# Mutating a minibinder against FlbT

The target is the flagellum biosynthesis repressor FlbT from Alphaproteobacteria.

Target sequence: MALKLSLKPGEKFVVNGAVIANGDRRSSLVIQNKVSILREKDIMRQEDVNTPARRIYFPIMLCYLDPDSRAKYIEEFMTRMTEFMSVVEDPEAKARCIEISADVMNSNYYRALMTCKKLFDYEKKRLEYVP

Starting binder: SIIEILAFFLAILESMDKQGSGGASAEDDVIFNEYVLRILLKFVGSKDKKAKSILRKEAKKASSAARRRKLLKKFAKELLQQISQ

Backbone model:
Amino acid sequence: MALKLSLKPGEKFVVNGAVIANGDRRSSLVIQNKVSILREKDIMRQEDVNTPARRIYFPIMLCYLDPDSRAKYIEEFMTRMTEFMSVVEDPEAKARCIEISADVMNSNYYRALMTCKKLFDYEKKRLEYVP
Amino acid sequence: SIIEILAFFLAILESMDKQGSGGASAEDDVIFNEYVLRILLKFVGSKDKKAKSILRKEAKKASSAARRRKLLKKFAKELLQQISQ
């Protein structure tokens, strides 16, 4: 199955661990086989790790991007997920946490990241209701 | 609370069995199982040192990640029942 990528000037992505930056012009790529890929919009910078859900996302992203160091990232993930679970009361958020954790332990990091983005939505809604 | 953490670990272990490990990372299974084992040993050890010794011995005997996971599920369920009484 082919994957078409439309890239903005300077846009970065990671494919199979390689970090690629597009040149000065918009370009289009076709990736013709299955790869591990993460677009710039889904790459989280360390300085942006500033909420509980982001502290869960970041180590998962590193497992995906830097598999040689997965052991320490898994430890960080478990620490942050356990902290998050200790304060979460919403059943849907708890279900997402279980899904994320099972995916991480089965090395389904991309799916775990996409599910973890749903926790960002949960956090946003909670902040909107906090006086 | 320990009850919520144990229920969380049990749910993860059961979810991993349903998905089946495609062999993508046996290392991740080992890391998670060791994390869960450490937590169980701490809580069991605070209440029953004999049970702690049994858990540690049984975990060393487990010849695979799948067998260790089954053992951890058993102990987590038993501990959760004891605390809930």
């Amino acid at each position: 199955m082919a994957l078409k990528l439309s890239l903005k000037p300077g846009e970065k992505f990671v494919v199979n661990g390689a970090v690629i930056a597009n040149g000065d012009r918009r370009s289009s790529l076709v990736i013709q086989n299955k790869v591990s890929i993460l677009r710039e919009k889904d790459i989280m910078r360390q300085e942006d790790v500033n909420t509980p859900a982001r502290r869960i996302y970041f180590p998962i992203m590193l497992c995906y991007l830097d598999p040689d160091s997965r052991a320490k990232y898994i430890e960080e993930f478990m620490t942050r997920m356990t902290e998050f679970m200790s304060v979460v009361e919403d059943p849907e958020a708890k279900a997402r946490c279980i899904e994320i954790s099972a995916d991480v332990m089965n090395s389904n990091y991309y799916r775990a990241l996409m599910t973890c983005k749903k926790l960002f939505d949960y956090e946003k809604k909670r902040l909107e209701y906090v006086p | 609370s320990i009850i919520e953490i144990l229920a969380f670990f049990l749910a993860i272990l059961e979810s991993m069995d349903k998905q089946g490990s495609g062999g993508a990372s046996a290392e991740d299974d080992v890391i998670f199982n060791e994390y869960v084992l450490r937590i169980l040993l701490k809580f069991v050890g605070s209440k029953d040192k004999k049970a702690k010794s049994i858990l540690r011995k049984e975990a060393k005997k487990a010849s695979s990640a799948a067998r260790r996971r089954k053992l951890l599920k058993k102990f987590a369920k038993e501990l959760l029942q004891q605390i809930s009484q």

All structures and binding effects here are computed, not measured.

## The start of helix 1

The first step is E4→D, and predicted affinity rises. The starting binder has no reliable placement, whereas this one docks with D4 in a salt bridge to target K94. Both side chains are acidic, so charge alone does not explain the gain. This becomes the parent sequence, the one that further mutations build on.

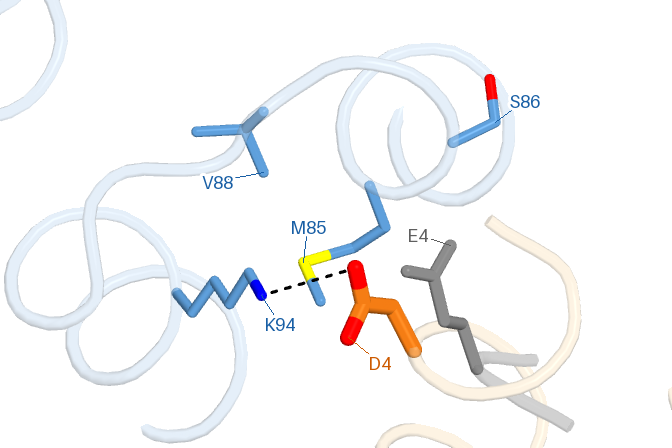
E4→D near target M85, S86, V88 and K94, with the old side chain gray, the new one orange and target residues blue. In every panel, a dashed line is a polar contact in that particular model; only those that persist from model to model count as bonds in the text.

D4→E/D29→E is predicted to be neutral, and the parent stays. The restored glutamate also pairs with target K94, while binder position 29 gives up a faint contact with target M105. In this background, either acid seems to serve at position 4.

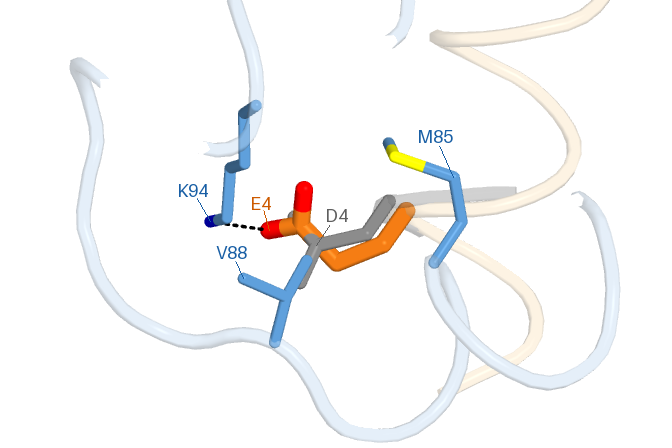
D4→E beside target M85, V88 and K94.

## Helix 2 and the loop before it

S25→Q/F32→Q is predicted to bind worse, and the model can no longer place it reliably. Binder S25 only grazes target M105 and S107, but F32 lies against M78 and M105. Flexible methionines fit well around an aromatic ring, so the polar replacement for F32 is the likelier cause.

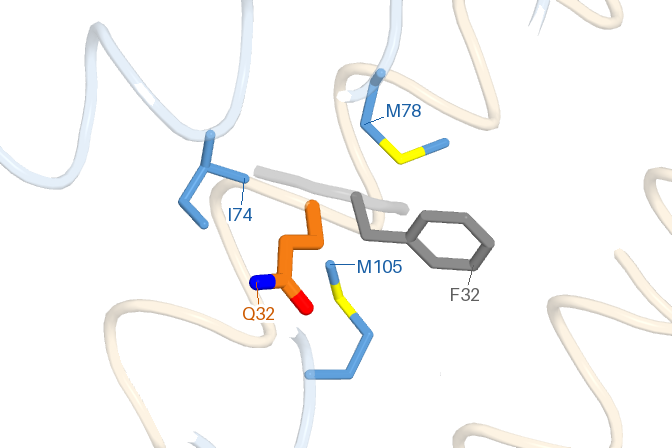
F32→Q overlaid on the parent's pose, with target I74, M78 and M105.

With S25→A/Y35→H, predicted affinity hardly moves, and neither mutation is kept. A25 makes no lasting contact. H35 still meets target M78 and trades the tyrosine's contact with T79 for a hydrogen bond to T82. Small packing gains elsewhere may offset the loss of binder R38's salt bridge to target E75.

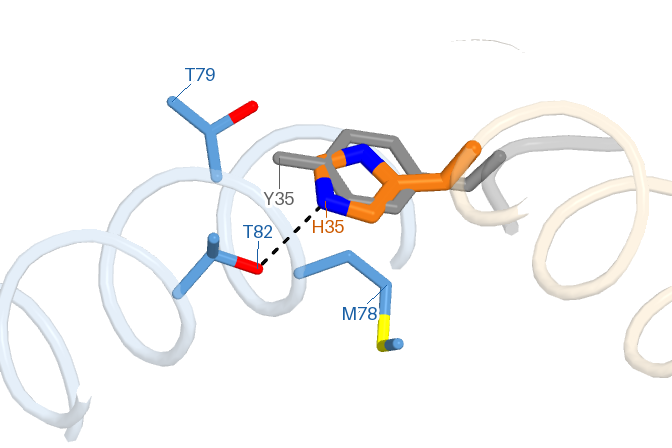
Y35→H beside target M78, T79 and T82.

## The nonpolar faces of both helices

The modelled interface deteriorates with I12→Q/I31→W, which leaves the docking uncertain. In the parent, I12 rests on target S101, and I31 on A71 and I74. Tryptophan may be too bulky for that spot, or glutamine too long for its own; this pair cannot tell us which.

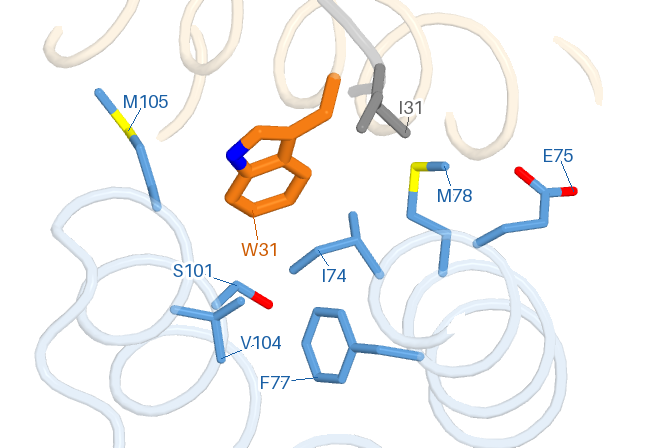
I31→W among target I74, E75, F77, M78, S101, V104 and M105.

F8→L/I12→T is predicted to bind far better and becomes the parent. L8 fills the same target pocket as the phenylalanine, formed by M81, M85, C97, I98 and S101. T12 keeps isoleucine's branched shape but adds a hydroxyl, which hydrogen-bonds to target S101, and it also touches M105. Binder S1 gains a backbone hydrogen bond to target M85, and I5 settles against that residue. The smaller side chains may let helix 1 seat more snugly, though the credit belongs to the pair.

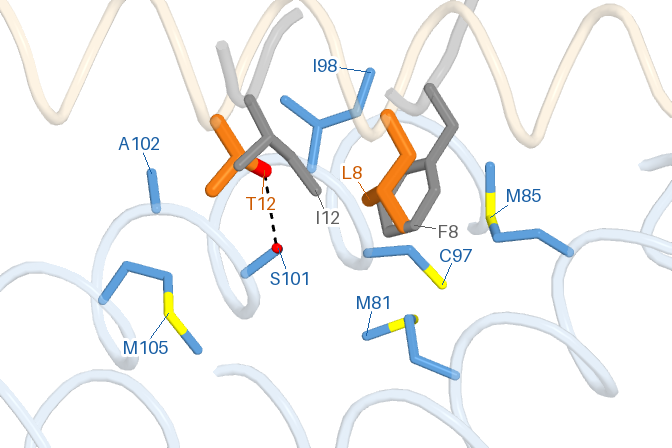
F8→L/I12→T with target M81, M85, C97, I98, S101, A102 and M105.

A11→Q/F32→H is far less likely to bind, by the model, and has no dependable pose. Binder A11 only brushes target I98. Histidine keeps a ring at position 32, but a smaller, more polar one that presumably suits target M78 and M105 poorly.

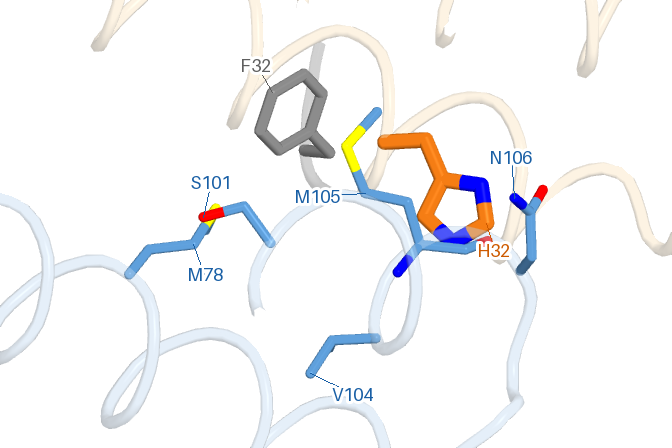
F32→H near target M78, S101, V104, M105 and N106.

Predicted affinity falls sharply with D4→V/I31→Y, and the docking again becomes uncertain. Valine cannot form the salt bridge to target K94, and tyrosine brings a large ring to where I31 meets target A71 and I74. Either could be responsible.

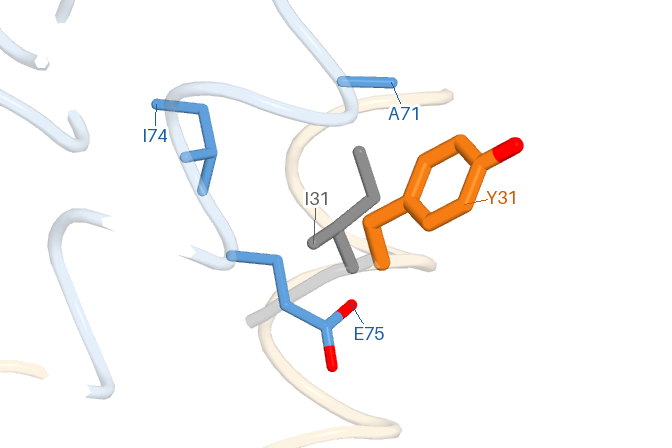
I31→Y overlaid on the parent's pose, with target A71, I74 and E75.

S25→D/F32→A is predicted to be strongly deleterious, with no settled binding mode. S25 has just a glancing contact with target S107, so I suspect position 32. Alanine is nonpolar but probably too short to bridge target M78 and M105.

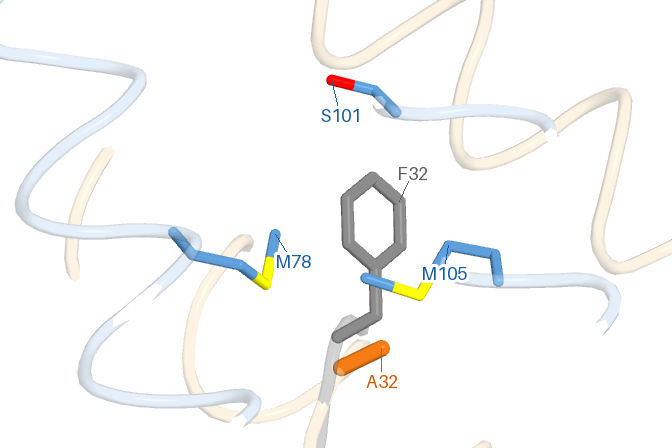
F32→A with target M78, S101 and M105.

For I5→H/A11→E, the modelled interface deteriorates badly and the pose is unresolved. I5 lies across target T82, M85 and S86, a fit that a polar ring may not reproduce. Glutamate at 11 would also put a charge near the target's nonpolar I98.

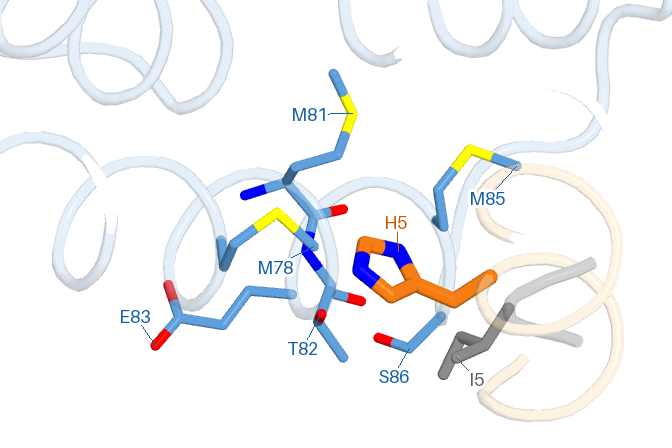
I5→H overlaid on the parent's pose, with target M78, M81, T82, E83, M85 and S86.

F32→K on its own is predicted to bind far worse, and the model cannot dock it with confidence. Here the loss can be pinned on one position. Lysine replaces the ring against target M78 and M105 with a flexible, charged chain, which is probably costly to bury there.

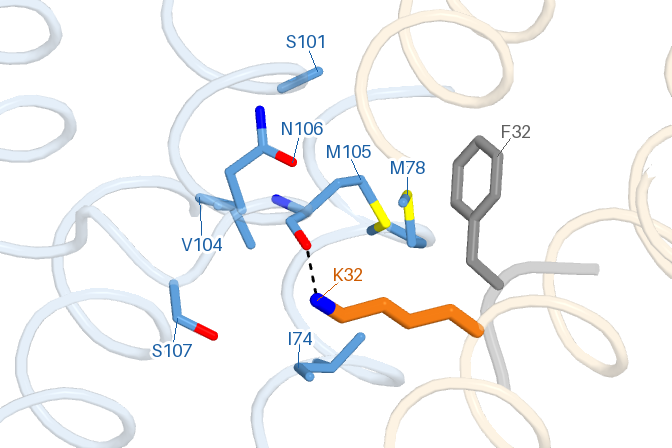
F32→K among target I74, M78, S101, V104, M105, N106 and S107.

I31→M/F32→W also lowers predicted affinity steeply and leaves no reliable pose. Both residues remain hydrophobic, so shape seems to matter as well. The larger ring may crowd target M78 and M105, or the longer methionine may fit poorly against A71 and I74.

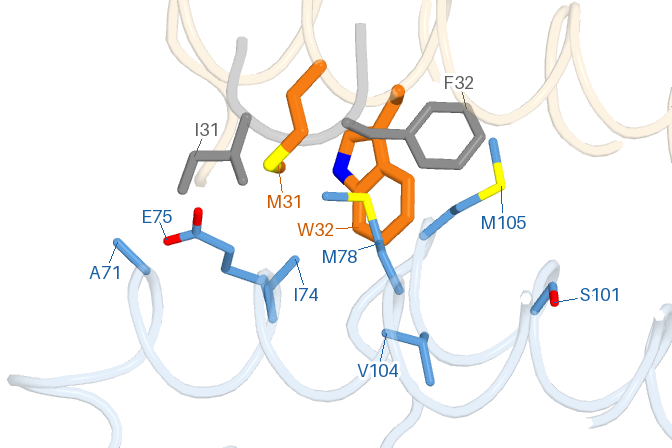
I31→M/F32→W with target A71, I74, E75, M78, S101, V104 and M105.

F9→Y/I31→V is predicted to be beneficial and becomes the parent. Y9 keeps its ring on target M78 and adds a hydrogen bond to T82, while binder Y35 loses one to the same threonine. The smaller V31 retains target A71 and I74 and also meets E75, and binder E27 now touches A71. Helix 2 may be sitting closer, but the two mutations' contributions cannot be separated.

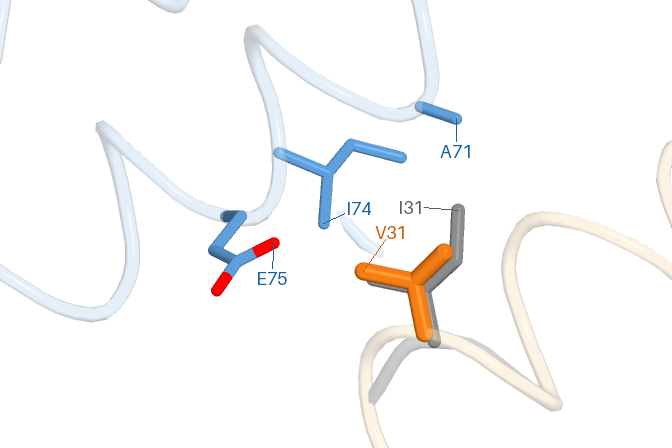
I31→V beside target A71, I74 and E75.

## The rim near target R70 and N106

M16→F/E27→S is predicted to bind worse. F16 contacts target M105 just as the methionine does, while S27 loses A71 and only skims R70. Binder L8 also slips off target C97, although Y35 gains E75. The shorter side chain at 27 or the stiffer one at 16 may disturb the fit.

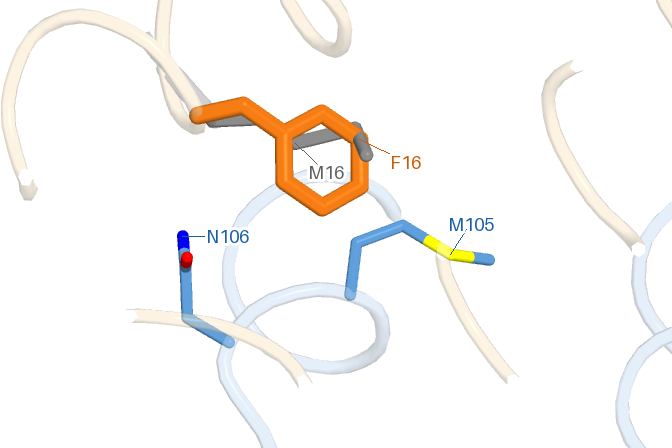
M16→F beside target M105 and N106.

A24→Q leaves predicted affinity about level and is not kept. Glutamine turns a marginal contact with target S107 into a fuller one, but extra contact from this loop position apparently adds little.

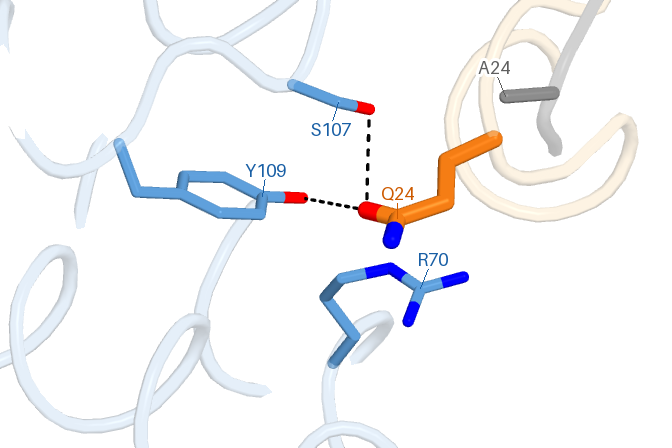
A24→Q near target R70, S107 and Y109.

## The anchors on helices 1 and 2

D4→S/L8→A is much less likely to bind, by the model, which finds no convincing placement. Serine gives up the charge pairing with target K94, and alanine would leave the pocket around target M81, M85 and I98 largely empty. Leucine works there in place of phenylalanine, but a methyl group may be too little.

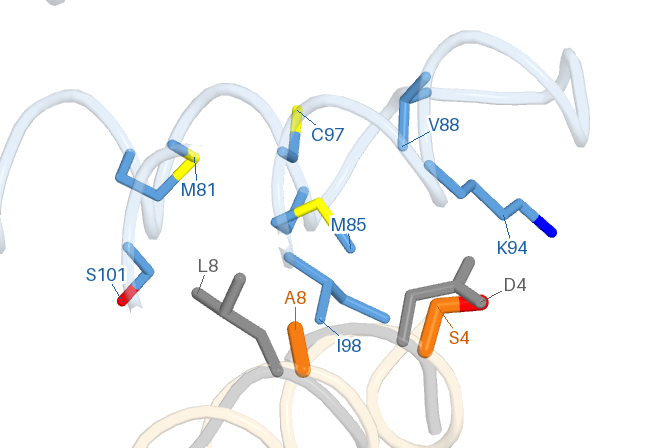
D4→S/L8→A overlaid on the parent's pose, with target M81, M85, V88, K94, C97, I98 and S101.

With Q19→N/F32→K, predicted affinity drops heavily and the docking is undefined. Shortening Q19 might weaken its contact with target N106. However, lysine at 32 was very damaging alone in the previous parent, so this says little about position 19.

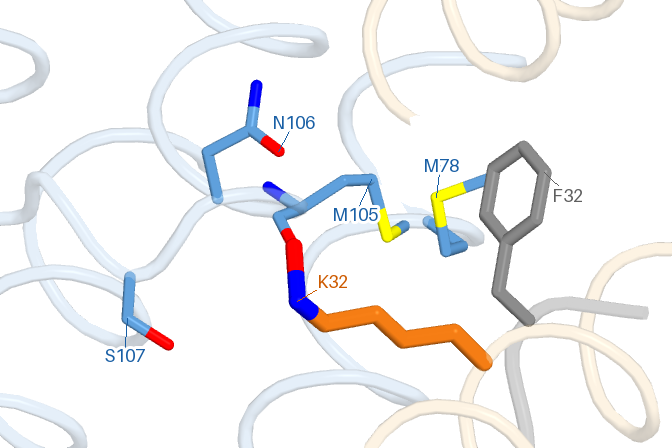
F32→K with target M78, M105, N106 and S107.

D4→M/I5→R is predicted to bind far worse, and the binder shifts on the target. M4 leaves target K94 for M85 and S86, while R5 keeps only T82 of the isoleucine's partners. Binder S1 loses its backbone hydrogen bonds to target M85 and S86, and L8 loses C97. New contacts from binder L8, A11 and Y35 evidently do not compensate for this unseating of the N-terminus.

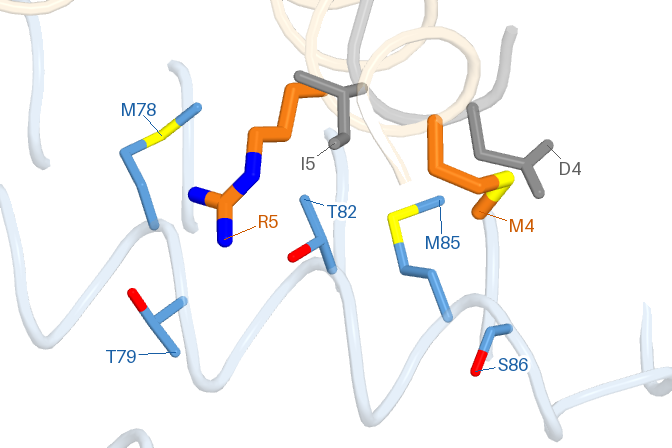
D4→M/I5→R with the parent overlaid on the new pose, beside target M78, T79, T82, M85 and S86.

## What FlbT asks of a binder

The best design carries E4→D/F8→L/F9→Y/I12→T/I31→V. It has a confidently modelled interface and is predicted to bind far better than the start.

Final binder: SIIDILALYLATLESMDKQGSGGASAEDDVVFNEYVLRILLKFVGSKDKKAKSILRKEAKKASSAARRRKLLKKFAKELLQQISQ

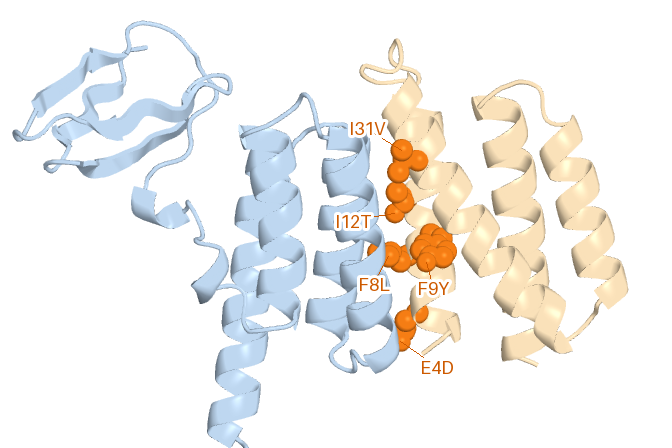
The final complex, with the target pale blue, the binder pale orange and side chains that differ from the start as orange spheres.

The predictions favor two helices with closely fitted nonpolar side chains: I5 on target M85, L8 in the pocket by M81 and I98, V31 on A71 and I74, and F32 against M78 and M105. The evidence is firmest for F32, since every variant that replaces it fares worse, including one that changes nothing else.

Around this core, the model prefers an acid at position 4 for target K94 and a free binder N-terminus positioned to hydrogen-bond with the backbone of M85 and S86. The favored designs place hydroxyls at 9 and 12 to meet target T82 and S101. Binder D28 and R38 form salt bridges with target R70 and E75, and S15 hydrogen-bonds to N106, though none of the three is mutated here. Positions 24, 29 and 35 tolerate the substitutions tried.

The predictions argue against charge or added polarity at 32. They also disfavor larger residues at 31, polar ones at 5 and 11, alanine at 8 and loss of the acid at 4, though those lessons all rest on paired mutations.